The target is the flagellar protein FliS from the Bacillus cereus group.

Target sequence: MGNFTSYNQAETNAMKLTMKMYQYAILHLKKVKHLYGECKFKEGEPHLIKAILIVTELSLQLTTEEQLKTQHKGNEELASLVEDLRNTYHYSLHVLEHVRVTKDIRNIDKVINSMSKLYKAFNGEDDQVEGQTQTENGNGAIQNV

Starting binder sequence: MSRRERFLERLDSMTPEERRALADQAAALVERLGPEYAALRALLVRFFEDPDTPNEELARMIRARYARR

Backbone model:
Amino acid sequence: MGNFTSYNQAETNAMKLTMKMYQYAILHLKKVKHLYGECKFKEGEPHLIKAILIVTELSLQLTTEEQLKTQHKGNEELASLVEDLRNTYHYSLHVLEHVRVTKDIRNIDKVINSMSKLYKAFNGEDDQVEGQTQTENGNGAIQNV
Amino acid sequence: MSRRERFLERLDSMTPEERRALADQAAALVERLGPEYAALRALLVRFFEDPDTPNEELARMIRARYARR
């Protein structure tokens, strides 16, 4: 039985949900940095796996090449964004899997920074055409770590 | 500099108008997931927040969704 209120909020909330996924990935990876930096690998591993699962879900949400050709034919800007996001998520997963196997966190900031840049870029709610500074949106997610 | 690195650097230098256009395109991507996936995504995000949620269960939920593709 469909819920019209839930459906409408799901469309509005879809981008909010993606933003929370970026925030939670950053949160967990910062905990990995802290815990692995103290050699507390057992305590940190659940956070690393959670971040891997978050980025995996982000990657699976991307439109396939077939869907782009059928649903957004000729929209080269959208196709380019999808490829850039796919490359970013796949590189991030490669880095995080290496951290999982080796416990070497020297590249984990590259993933944290990638998720942070995506979060800031996609957060358009405070975006004003008056040329105001747009730096505030990382506060809640980053401060909670 | 790779394509990925150029993309990320561009994100840092976008004007507010460019950021809004990018955010609109990103919203279009998530819109195609449909309402049935919205409920599953909300459940997954709740588990993503909680460090004590069993990761094996999360992986199973994600794989089941992927297998239907």

Every structure and every change in binding described here is a computed prediction, and none has been confirmed by measurement.

## Candidate 1

We begin with L11F+E49Q+A59M, and the predicted effect is very unfavorable for binding. In the parent, our best design so far, Leu11 rests against target Lys117, Leu118 and Ala121, Glu49 hydrogen-bonds to target Tyr24, and Ala59 grazes target Leu53. The candidate cannot be placed reliably. A phenyl ring may crowd the leucine's site, but the three swaps cannot be separated. We keep the starting design.

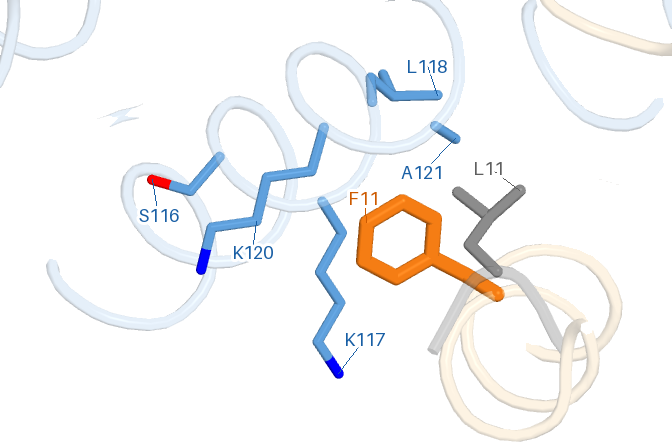
L11F laid onto the parent's pose near target Lys117, Leu118 and Ala121, with the old side chain gray, the new one orange and target residues blue. Only one of the repeated predictions is pictured each time, with dashes for its possible hydrogen bonds; only those that persist from model to model count as bonds in the text.

## Candidate 2

What Q25E+V30P does to predicted binding is weaken it sharply, leaving no trustworthy pose. The parent's Gln25 hydrogen-bonds to target Glu77, and its Val30 touches target Ala14 and Met15. Glutamate could repel Glu77, while proline could distort the binder's second helix. We drop both.

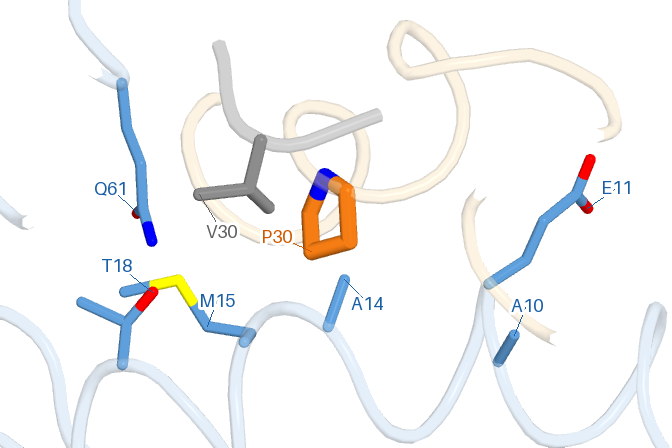
V30P laid onto the parent's pose near target Ala14 and Met15.

## Candidate 3

With A26L, predicted affinity improves over the parent. Binder position 26, on the second helix, contacts target Met15 and Phe122 before and after. Leucine probably fills the space between these hydrophobic side chains more fully than alanine, even though binder Val30 lets go of Met15. This becomes our parent.

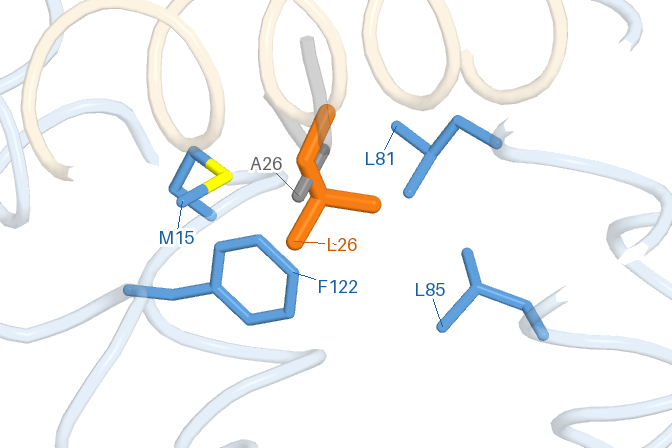
A26L among target Met15, Leu81, Leu85 and Phe122.

## Candidate 4

Versus the parent, the L26I variant is predicted to be about as good a binder. Isoleucine keeps target Phe122 but trades Met15 for Leu81 and Leu85, while binder Ala23 picks up Met15. This patch seems to accept either shape of aliphatic side chain. Leu26 stays.

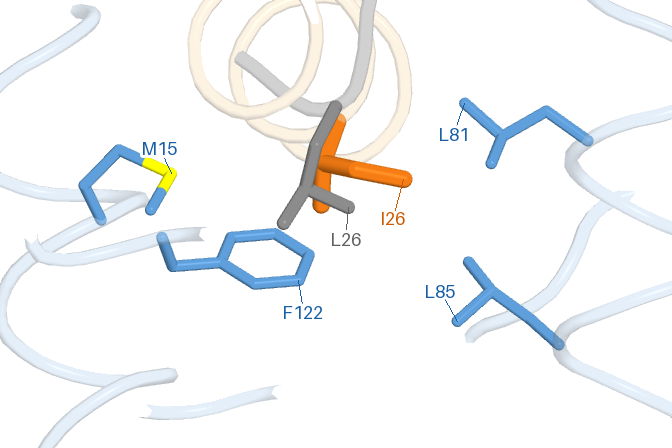
L26I with target Met15, Leu81, Leu85 and Phe122.

## Candidate 5

After L29Q+F48V, modelled target engagement is comparable to the parent's. Binder residue 29 leaves target Val82 to touch Leu62 and hydrogen-bond to Thr63. At binder position 48, valine keeps target Tyr24 and Ile54 but loses the ring's reach to Met21, Leu53 and Glu57. Several hydrogen bonds also disappear, including that from binder Glu49 to target Tyr24. Gains and losses may cancel, and we carry neither swap forward.

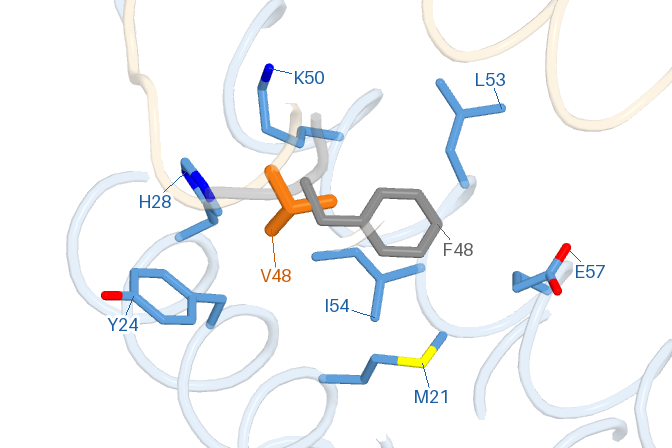
F48V facing target Met21, Tyr24, Leu53 and Ile54.

## Candidate 6

Next is L11V+L22Q+P51S, with a strongly unfavorable computed effect on binding. No dependable pose emerges, so we reason from the parent, which we keep. Valine shortens binder residue 11 beside target Leu118, and glutamine brings a polar group where binder Leu22 meets target Leu81 and Phe122. Replacing Pro51 might also loosen the binder's loop.

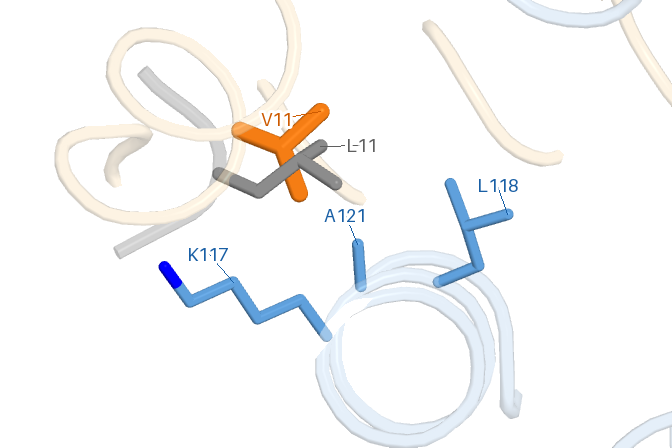
L11V beside target Lys117, Leu118 and Ala121.

## Candidate 7

What L22I+I62S does to modelled binding is weaken it. Binder residue 22 still meets target Leu81 and Phe122, but serine at 62, on the fourth helix, loses target Leu53. Binder Asn55 also leaves Leu53, and binder Phe48 leaves target Met21 and Glu57. Lost hydrophobic cover is a plausible cause, though neither swap is tested alone. The parent stands.

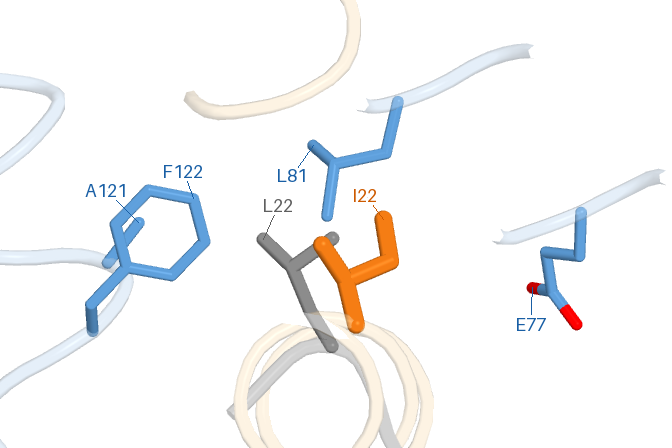
L22I near target Leu81 and Phe122.

## Candidate 8

With E36A+E49N+I62L, expected affinity falls below the parent's. Binder position 36 has no lasting contact either way, the shorter Asn49 loses target Tyr24, and Leu62 touches target Ile52 and Thr56 as well as Leu53. The binder shifts, and its Val45 leaves target Leu17 and Lys20. New local packing may thus come at a price elsewhere, and we set these swaps aside.

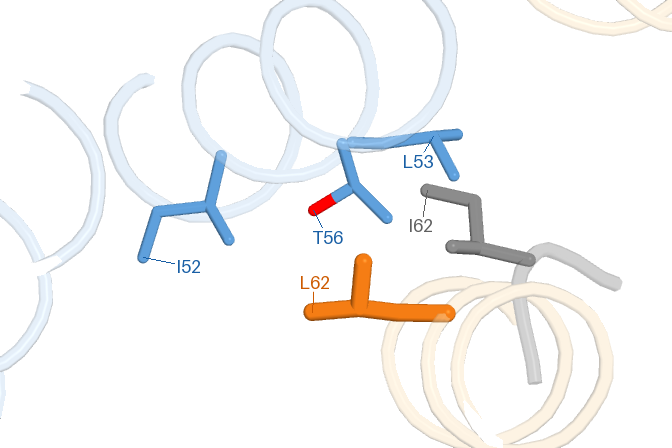
I62L near target Ile52, Leu53 and Thr56, with the old binder laid onto the new pose.

## Candidate 9

Versus the parent, A23L+P51V is predicted to be much the weaker binder, and its placement is uncertain. The parent's Ala23 sits against target Phe122, where leucine may lack room, and its Pro51 only brushes target Lys50. Crowding or an altered loop could be responsible. We take neither swap.

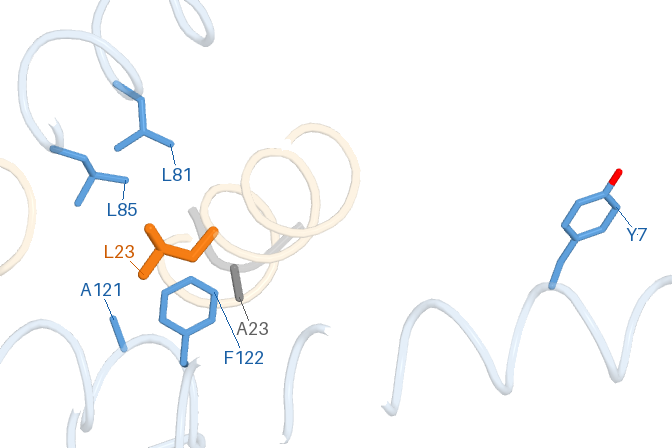
A23L near target Ala121 and Phe122.

## Candidate 10

After A27I+L33V+L58N, predicted target engagement is reduced, with no credible pose. The parent's Ala27 contacts target Met15, its Leu33 contacts Gln61, and its Leu58 contacts Lys50 and Leu53. The two beta-branched replacements are less suited to a helix, and asparagine gives up nonpolar surface, so any might contribute. The parent is unchanged.

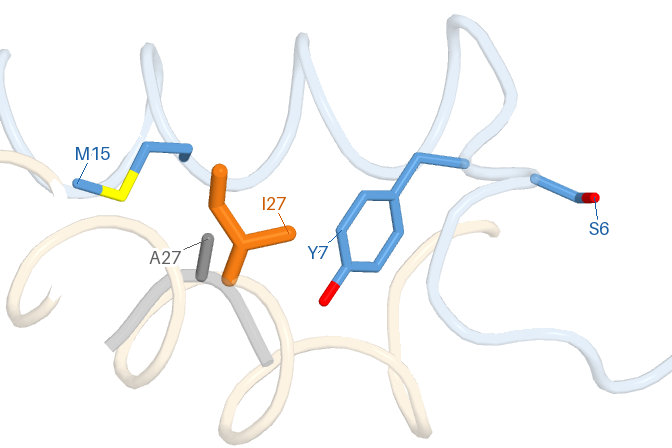
A27I beside target Ser6, Tyr7 and Met15.

## Candidate 11

Now R19F alone, whose predicted effect is very unfavorable for binding. In the parent, Arg19 on the second helix lies against target Ala121. A rigid, uncharged ring may suit this spot less than a flexible, charged chain, but without a reliable pose the contacts cannot explain so large a loss. Arg19 stays.

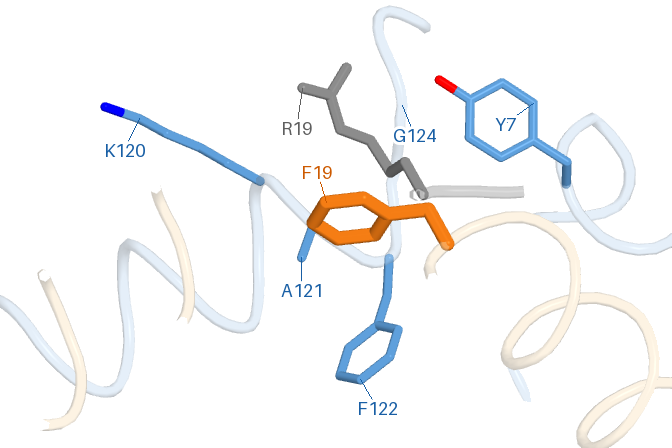
R19F laid onto the parent's pose near target Lys120, Ala121 and Phe122.

## Candidate 12

What F7W+L29V+D50S does to computed binding is weaken it greatly, leaving the pose unresolved. The parent's Phe7 nestles among target Leu81, Asp84, Leu85 and Leu118, where tryptophan may be too bulky. The other swaps could disturb binder Leu29's contact with target Val82, or binder Asp50's backbone hydrogen bond to target Lys50. We discard all three.

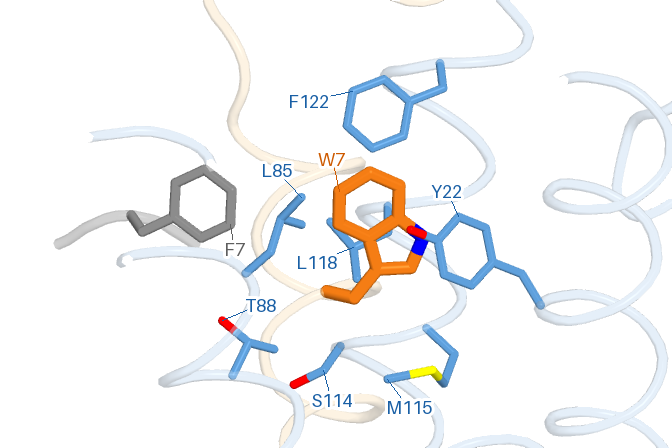
F7W laid onto the parent's pose near target Leu85, Thr88 and Leu118.

## Candidate 13

With L44E+R46M, predicted affinity is diminished, and the binder has no clear placement. On the parent's third helix, Leu44 lies against target Glu57, so glutamate would bring like charges together. That is a likely suspect, although binder Arg46, which has no persistent target contact, could matter indirectly. We stay with the parent.

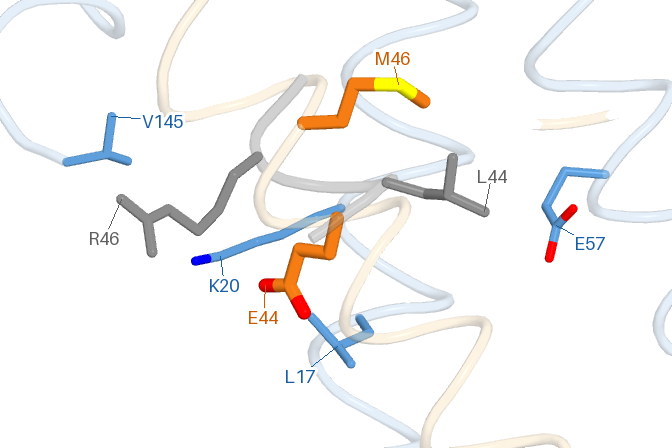
L44E+R46M laid onto the parent's pose near target Leu17, Lys20 and Glu57.

## Candidate 14

Versus the parent, V30I+Y37W is expected to be the stronger binder. Isoleucine at binder position 30 keeps target Ala14 and reaches Met15. Tryptophan at 37 skims target Gln61 and Thr64, where tyrosine has no stable contact. Binder Arg41 also gains contact with target Met21 and a hydrogen bond to Gln61. Fuller packing probably helps, and the pair goes forward together as the new parent.

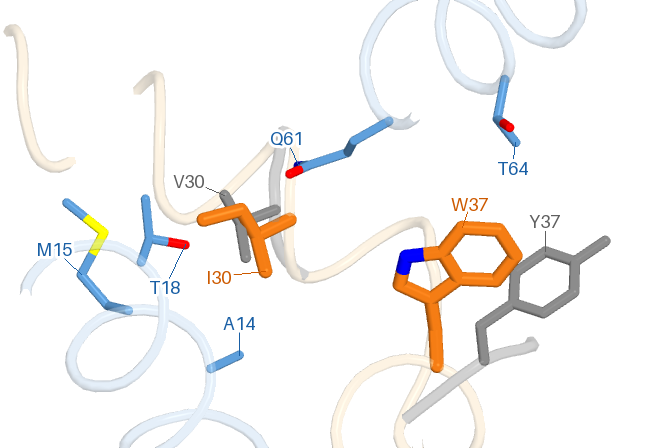
V30I+Y37W with target Ala14, Met15, Gln61 and Thr64.

## Candidate 15

After P51Q, computed target engagement is reduced relative to the parent. Either residue only grazes the target around Lys50, yet binder Thr53 loses its backbone hydrogen bond to that lysine, and binder Ala23 leaves target Phe122. Proline may matter by holding the loop in shape, and we keep it.

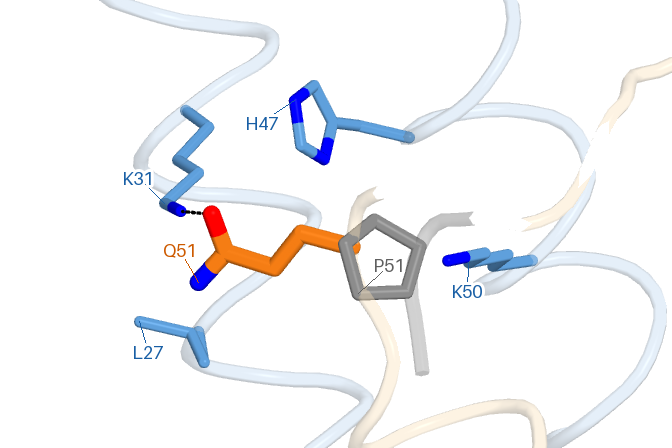
P51Q near target Lys31, His47 and Lys50.

## Candidate 16

We turn to A21R+A38L+F47A, and the predicted effect is highly favorable for binding. Binder Arg21 now just reaches target Glu77, Leu38 turns a glancing contact with target Ala14 into real packing, and Ala47 gives up a faint touch on target Lys50. Elsewhere, binder Arg19 gains a salt bridge to target Asp127, and binder Leu33 and Arg41 reach target Thr64 and Glu57, respectively, while binder Phe48 and Asp50 lose backbone hydrogen bonds. The binder may be better seated overall, but no single swap can take the credit. This becomes the parent.

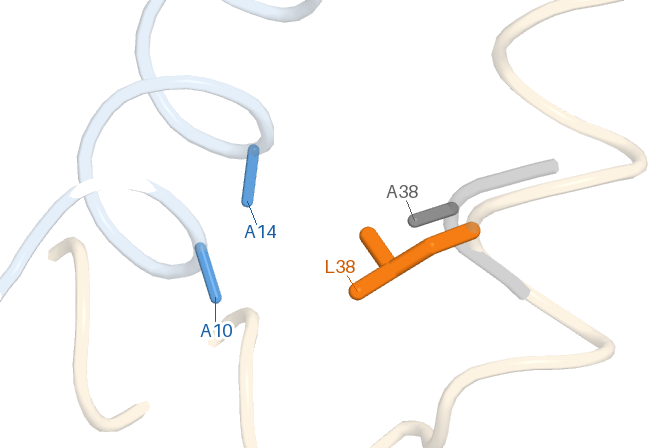
A38L beside target Ala10 and Ala14.

## Candidate 17

With L40E, predicted affinity stays about level with the parent's. Neither residue at this third-helix position holds a target contact, which probably explains the tolerance. The salt bridge from binder Arg19 to target Asp127 disappears, suggesting it is dispensable. We retain Leu40.

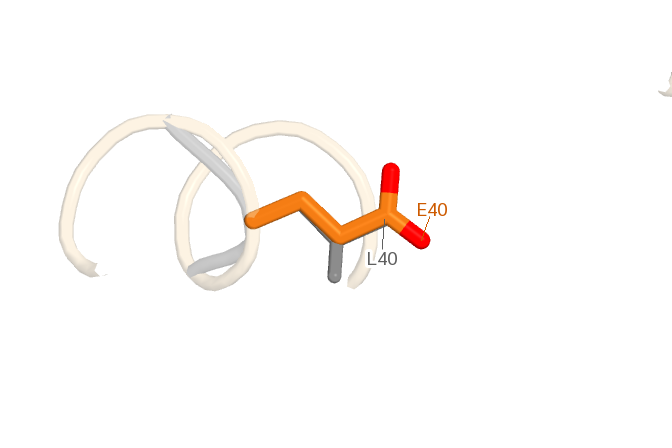
L40E, with no target residue close enough to be drawn.

## What FliS wants from a binder

The best design is candidate 16, carrying A21R+A26L+V30I+Y37W+A38L+F47A, and it is predicted to bind far better than the start.

Final binder sequence: MSRRERFLERLDSMTPEERRRLADQLAALIERLGPEWLALRALLVRAFEDPDTPNEELARMIRARYARR

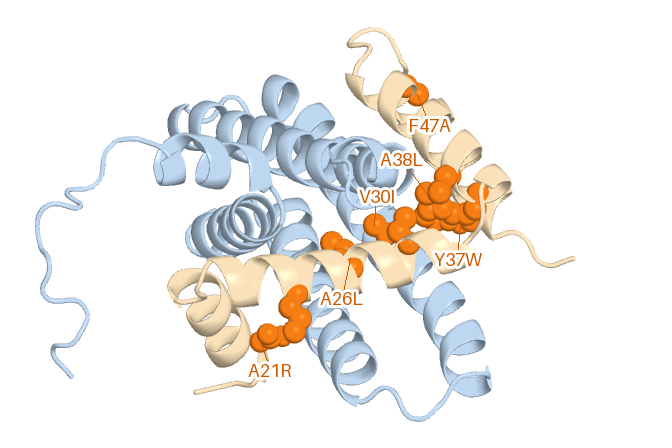
The final complex, with the target pale blue, the binder pale orange and side chains that differ from the start as orange spheres.

The predictions favor a hydrophobic face of binder Phe7, Leu11, Leu22 and Leu26 over target Met15, Leu81, Leu85, Leu118 and Phe122. Position 26 gives the cleanest lesson: leucine outperforms alanine, and isoleucine does about as well as leucine. Around target Ala14, they favor the larger aliphatic Ile30 and Leu38, with binder Trp37 beside target Gln61, though each arrives with other swaps.

On the binder's third and fourth helices, nonpolar Val45, Phe48 and Ile62 cover target Leu17, Met21, Tyr24 and Leu53, although valine at 48 is tolerated alongside L29Q. Polar partners complete the modelled interface: binder Arg3 and Arg10 pair with target Asp84, binder Asp12 with target Lys117, binder Gln25 with target Glu77, and binder Arg41 and Arg65 with target Glu57.

Single swaps favor keeping binder Arg19 and Pro51. Less certainly, since the swaps come in groups, the predictions argue against extra bulk at binder positions 7, 11 and 23, a shorter side chain at 11, polar residues at 22, 58 and 62, proline within the second helix, and acidic residues facing target Glu57 or Glu77.